Designing a minibinder for the S4 domain protein YaaA

The site on YaaA, an S4 domain-containing protein from the Terrabacteria group, poses a mixed chemical problem. Glycines leave stretches of helical backbone exposed, with aromatic rings, polar groups and positively charged side chains close by. A binder has to cover this surface while making up for the water it displaces.

The target sequence: MTTIKITTAFLTLGQFLKEAGLIDSGGAAKWYLGEHPVTVNGAAEDRRGRKLYPDDQIKVADQTYVIVSA

The starting design, a helical minibinder of 86 residues: GGEMSAEEREAMRLAGEFFEAEEEYVAIYTEFVAVKGSGDRRALRRLIRRLRRVMRTLRRLARRGDEDAAPFYEELRELLRLIRRQ

Backbone model:
């Protein structure tokens, strides 16, 4: 389980993908989500604009991530 | 190259602009949470101006074919309503 620390109120799934190092450019989020299954709190999610808040859990690329307030 | 058409280049550009709009929205929302209820009308007016700028960008992106921009625009309209009620 990997933590993603944020100082903002939330981040989007697209921002998360860049922060986690899964994409090099934020513009790639849409294509990444079309090719890689993602769940947020156990539910399938394919929207780059999905808001992620502290305590949300994201599963992608055989890894589990948790959003935490810094 | 022959693998990146003009349409693909445009789509990538739009996706980058959408990502930048998301970054600004997150910053606006974060500041709103910090200042709501404070009575700081100048800060609220600045947030409204920034938010409207993002909304104009999203409308332009929707017209250029980004299918996520219109739903995101509606989210921003809701935030604008919340800020204006302060």
């Amino acid at each position: 389980m990997t933590t993603i620390k944020i100082t903002t109120a939330f981040l989007t799934l697209g921002q998360f993908l860049k922060e986690a190092g899964l994409i090099d450019s934020g513009g790639a989020a849409k294509w990444y989500l079309g090719e890689h299954p993602v769940t947020v709190n156990g539910a399938a999610e394919d929207r780059r604009g999905r808001k992620l808040y502290p305590d949300d859990q994201i599963k992608v690329a055989d890894q589990t991530y948790v959003i935490v307030s810094a | 190259g022959g693998e990146m058409s003009a349409e693909e280049r445009e789509a990538m550009r739009l996706a980058g602009e959408f990502f930048e709009a998301e970054e600004e929205y997150v910053a606006i929302y974060t500041e709103f949470v910090a200042v709501k209820g404070s009575g700081d009308r100048r800060a609220l007016r600045r947030l409204i101006r920034r938010l409207r700028r993002v909304m104009r960008t999203l409308r332009r992106l929707a017209r250029r074919g980004d299918e996520d921009a219109a739903p995101f625009y509606e989210e921003l309209r809701e935030l604008l309503r919340l800020i204006r009620r302060q």

All structures and changes in binding described here come from computation, not experiment. Each candidate is made from the incumbent, the best design so far, and compared with it. Changes are always to the binder, and YaaA's residues are marked as the target's.

1. What does F19A do? F19, in the binder's first helix, lies against target G14, Q15, K18 and G26. Prediction: the modelled interface deteriorates sharply. Alanine reaches only target G26, although binder E22 gains a backbone hydrogen bond to target Q15. A methyl group probably cannot cover the glycine-rich surface as the ring does.

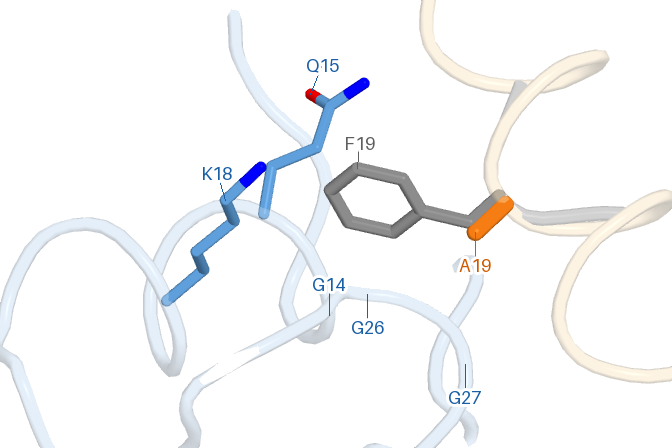
F19A beside target G14, Q15, K18 and G26, with the old side chain gray, the new one orange and target residues blue. Only one of the repeated predictions is pictured each time, with dashes for its possible hydrogen bonds; the text goes by what most predictions agree on, which may be fewer bonds.

2. How does A15I + F19Q fare? A15 sits against target G27 and W31, one helical turn from F19. Prediction: the candidate is far less likely to bind, by the model. No reliable bound arrangement emerges. Isoleucine may crowd a tight spot and glutamine may be a poor substitute for the ring, but their effects cannot be separated.

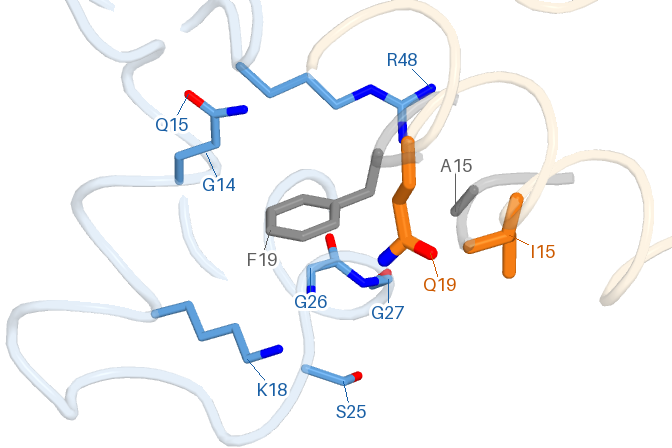
A15I + F19Q near target G14, Q15, K18, G26 and G27.

3. What about G16A + Y29H? G16 only grazes target G27, while Y29, farther along the first helix, rests on target A9 and F10. Prediction: the pair impairs binding. A16 still grazes G27, but H29 touches only F10, and binder T30 loses its packing on target T8. The smaller, more polar ring may cover this loop less well.

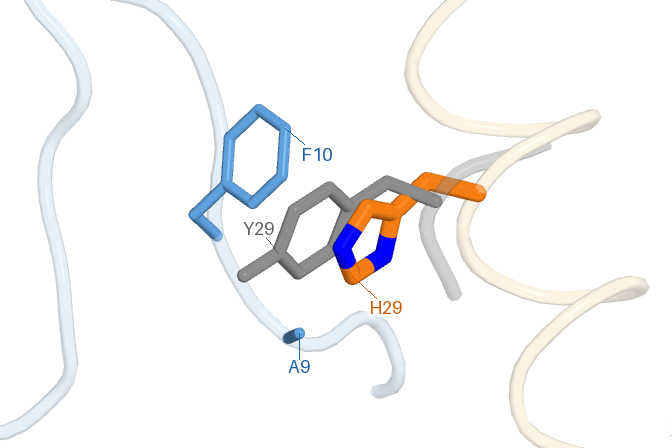
Y29H beside target A9 and F10.

4. What follows from F19V + E67I? F19 covers the patch around target G14, and E67, in a binder loop, forms a salt bridge with target K30. Prediction: this candidate binds much worse. The model cannot dock it convincingly. Valine lacks the ring's reach and isoleucine cannot pair with lysine, so either could contribute.

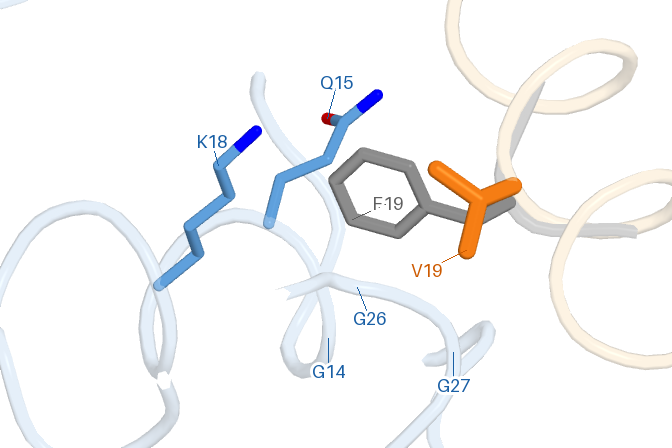
F19V near target G14, Q15, K18 and G26.

5. How does the interface respond to F19S + V26W? Along with F19, this replaces V26, which nestles against target T8 and F10. Prediction: binding is severely impaired. The binder's position becomes uncertain. Tryptophan might be too large for valine's space, but the loss of F19 could be enough by itself.

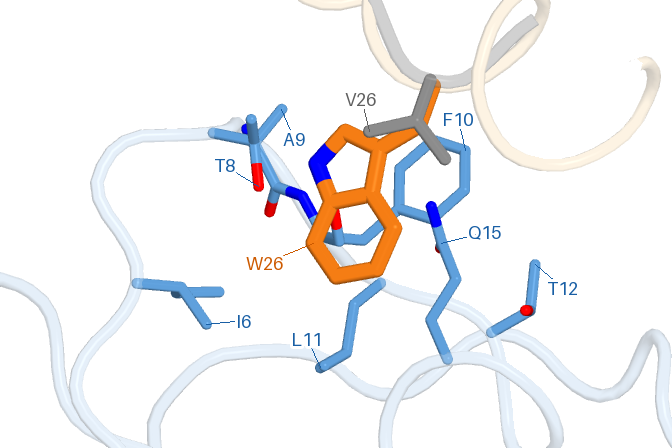
V26W laid onto the incumbent's pose, near target T8, F10 and T12.

6. And F19S alone? Only the ring against target G14, Q15, K18 and G26 is replaced. Prediction: the candidate is much less likely to bind, by the model. Like alanine, serine touches just G26. Both single changes suggest that this patch needs a broad nonpolar side chain, and the previous result needs no help from V26W to explain it.

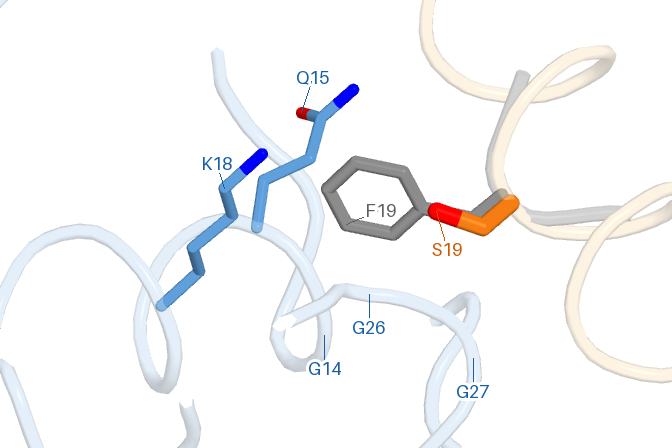
F19S beside target G14, Q15, K18 and G26.

7. What is the effect of A11L + E23N? Both lie in the first helix, A11 touching target W31 and E23 touching target Q15. Prediction: the modelled interface deteriorates. Leucine still meets W31, and asparagine makes a hydrogen bond to Q15. These contacts do not explain the decline, and they show that a new hydrogen bond guarantees nothing.

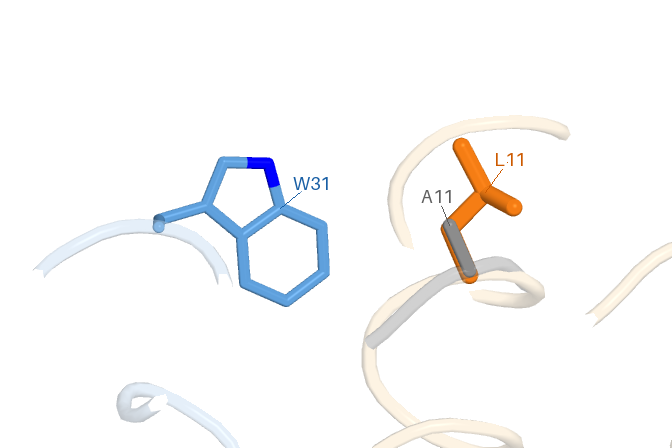
A11L beside target W31.

8. Where does Y25H + T30I lead? Y25 leans on target F10 and K51. T30 touches target T8 and hydrogen-bonds to the backbone of target A9. Prediction: the design binds far worse. H25 keeps only F10, and I30, lacking a hydroxyl, keeps only T8. Binder Y29 also leaves F10, and binder E67 loses its bridge to target K30. Together the changes seem to loosen the hold on the target's loop.

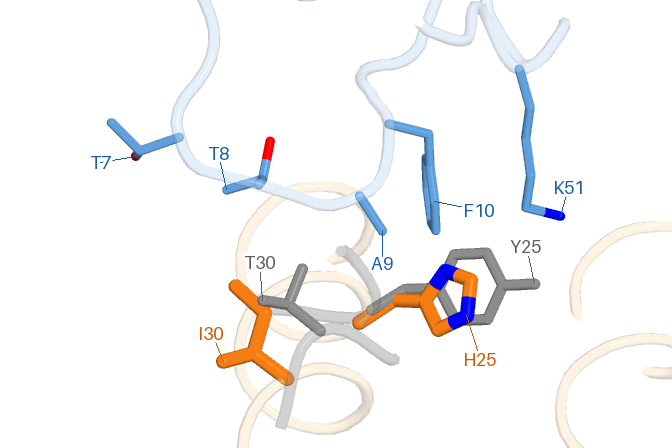
Y25H + T30I near target T8, A9, F10 and K51.

9. What happens with E67F + E75I? E67 pairs with target K30, and E75, in the third helix, with target K51. Prediction: the modelled interface deteriorates badly. No trustworthy complex is found. Nonpolar side chains cannot balance the lysines' charges, a plausible cause, though neither change is tested alone.

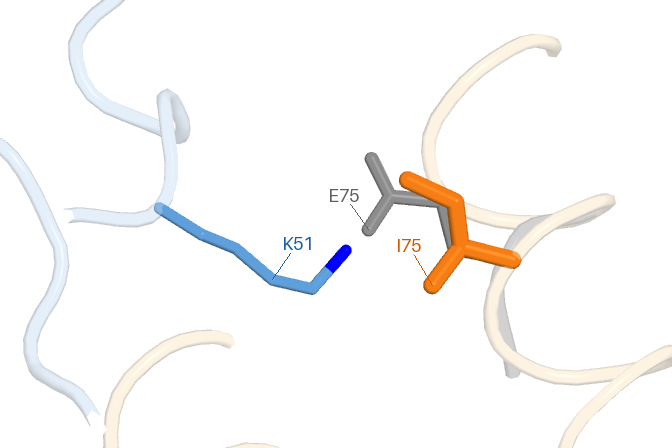
E75I laid onto the incumbent's pose, beside target K51.

10. What comes of F18Q + V26S? In the first helix, F18 lies against target R48 and V26 against target T8 and F10. Prediction: the pair greatly impairs binding. The model settles on no clear placement. Aromatic rings suit arginine's flat charged group and valine suits phenylalanine, so these polar replacements may weaken either contact or both.

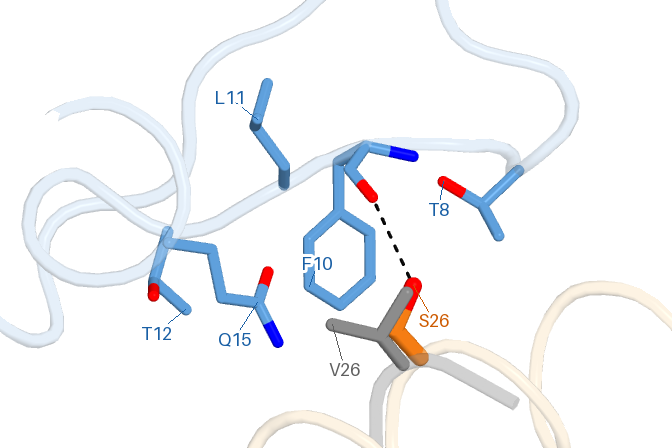
V26S near target T8, F10 and T12.

11. What does the charge reversal E22K do? E22, midway along the first helix, touches target T12 and hydrogen-bonds to it. Prediction: binding is much worse. The docking is too uncertain to give contacts. Lysine cannot accept a hydrogen bond as glutamate does, and its positive charge is probably repelled by nearby target R48.

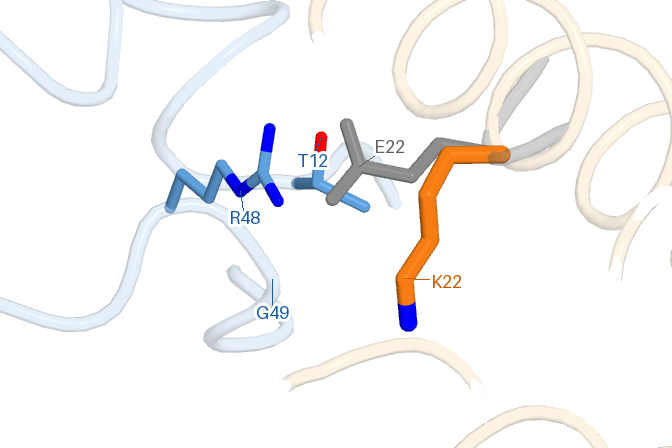
E22K near target T12, R48 and G49.

12. How about A11E? This puts an acid where alanine meets target W31. Prediction: binding is essentially unchanged, and the incumbent stays. Glutamate also rests on W31, perhaps using its carbon chain while the charge faces water. The position appears to have some latitude.

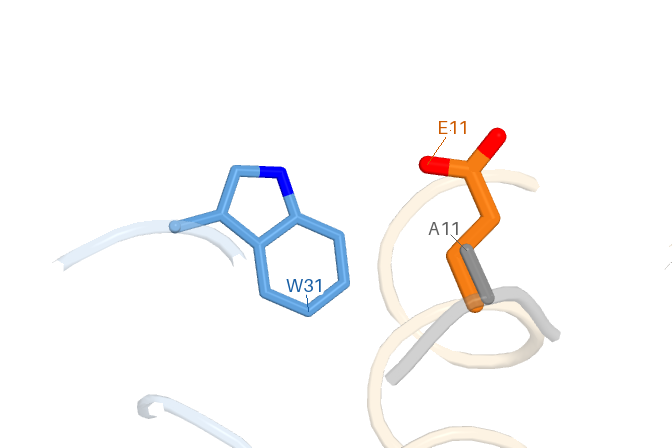
A11E beside target W31.

13. What results from D66Q? D66, in the binder's loop, forms a salt bridge with target R48. Prediction: the candidate is less likely to bind, by the model. Neutral Q66 finds no lasting partner. Binder E22 now bridges to R48 and binder D68 to target K30, but binder A11, M12 and A15 all lose target W31. Removing the charge may let the binder shift.

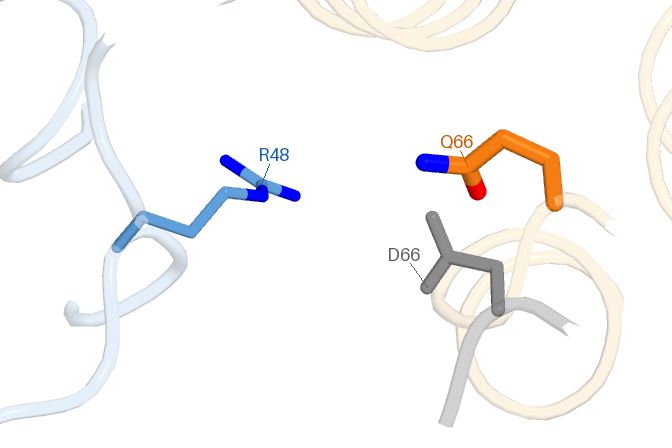
D66Q near target R48.

14. How does D66S + D68E compare? Both aspartates pair with target R48, and D68, in the third helix, also lies against it. Prediction: the modelled interface deteriorates. E68 preserves those contacts and binder E22 gains a bridge to R48, but S66 holds nothing steadily. Binder Y25 loses target K51, and binder E67 loses target K30. As with D66Q, the missing acid at 66 is a likely cause.

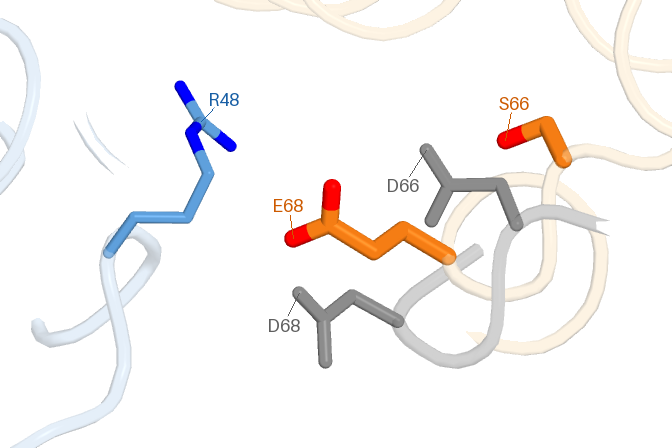
D66S + D68E near target R48.

15. What about V26Q + D68R? V26 contacts target T8 and F10, while D68 pairs with target R48. Prediction: these changes severely impair binding. No dependable binding geometry appears. Arginine facing arginine should repel, and glutamine brings a polar group to a nonpolar contact, but their shares are unknown.

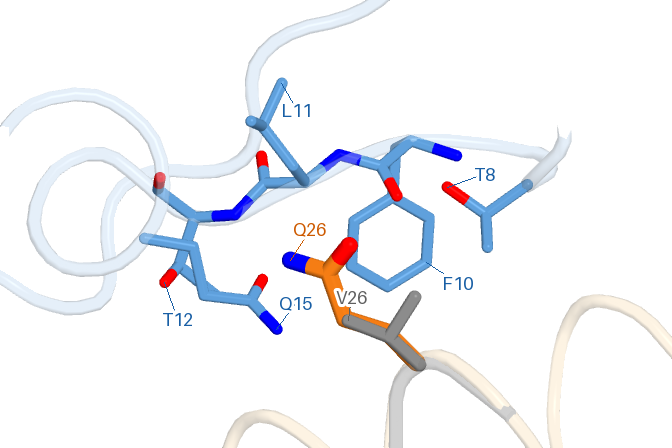
V26Q laid onto the incumbent's pose, near target T8, F10 and T12.

16. What does A15S + E23L bring? A15 touches target G27 and W31, and E23 touches target Q15. Prediction: the design binds better, and it becomes the incumbent with both changes. Serine keeps alanine's contacts and adds hydrogen bonds to the G27 backbone and target R48, while leucine lies against Q15. A small hydroxyl may suit the exposed backbone, and leucine may fit along glutamine's carbon chain. Neither can be credited alone.

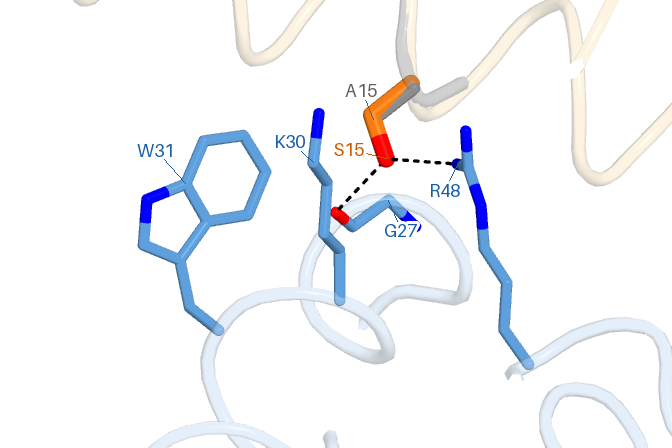
A15S among target G27, K30, W31 and R48.

17. How does M12H + D68L fare? In the new incumbent, M12 lies across target G27 and W31, and D68 pairs with target R48. Prediction: the candidate is far less likely to bind, by the model. H12 retains only W31, and L68 touches R48 without a salt bridge. The lost charge pairing, the lost cover over G27, or both may be responsible.

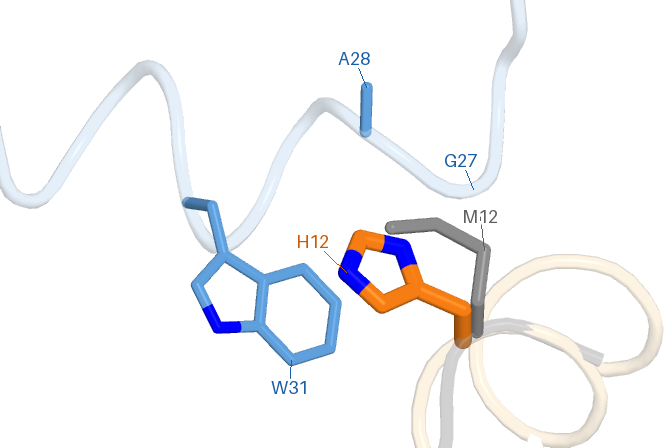
M12H near target G27, A28 and W31.

18. What does D66E do? It lengthens the loop acid that pairs with target R48 by one carbon. Prediction: the modelled interface improves, and the change is kept. E66 forms salt bridges with both R48 and target K30, while binder E67 gives up K30. Unlike glutamine or serine, glutamate preserves the charge, and its extra reach probably lets it serve both partners.

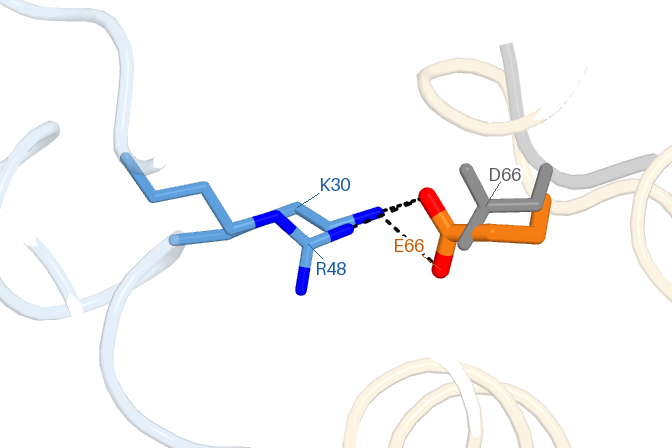
D66E beside target K30 and R48.

The best design overall carries A15S + E23L + D66E. It is predicted to bind far better than the starting design, and its interface is modelled with confidence.

Its sequence: GGEMSAEEREAMRLSGEFFEAELEYVAIYTEFVAVKGSGDRRALRRLIRRLRRVMRTLRRLARRGEEDAAPFYEELRELLRLIRRQ

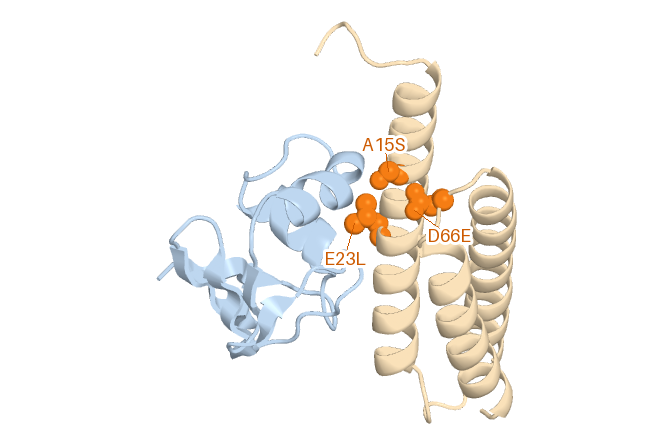
The final complex, with the target pale blue, the binder pale orange and side chains that differ from the start as orange spheres.

So what does YaaA want from a binder? The predictions favor a closely fitted first helix supported by acids. Single changes give the clearest guidance: keep the aromatic ring of F19 over the patch around target G14 and G26, keep E22 near target T12, and use glutamate at 66 to reach target K30 and R48.

The evidence from paired changes is less specific. It favors small, polar S15 beside target G27, together with nonpolar L23 on target Q15. It also supports keeping M12 on target W31, F18 on target R48, and Y25, V26 and Y29 around target F10, with the hydroxyl of T30 at the backbone of target A9. Acids at 68 and 75 complement target R48 and K51, while position 11 accepts alanine or glutamate.

The predictions argue against shrinking F19, placing positive charge near target R48, neutralizing the acids that face the target's basic residues, or trading the nonpolar contacts around target F10 for polar ones.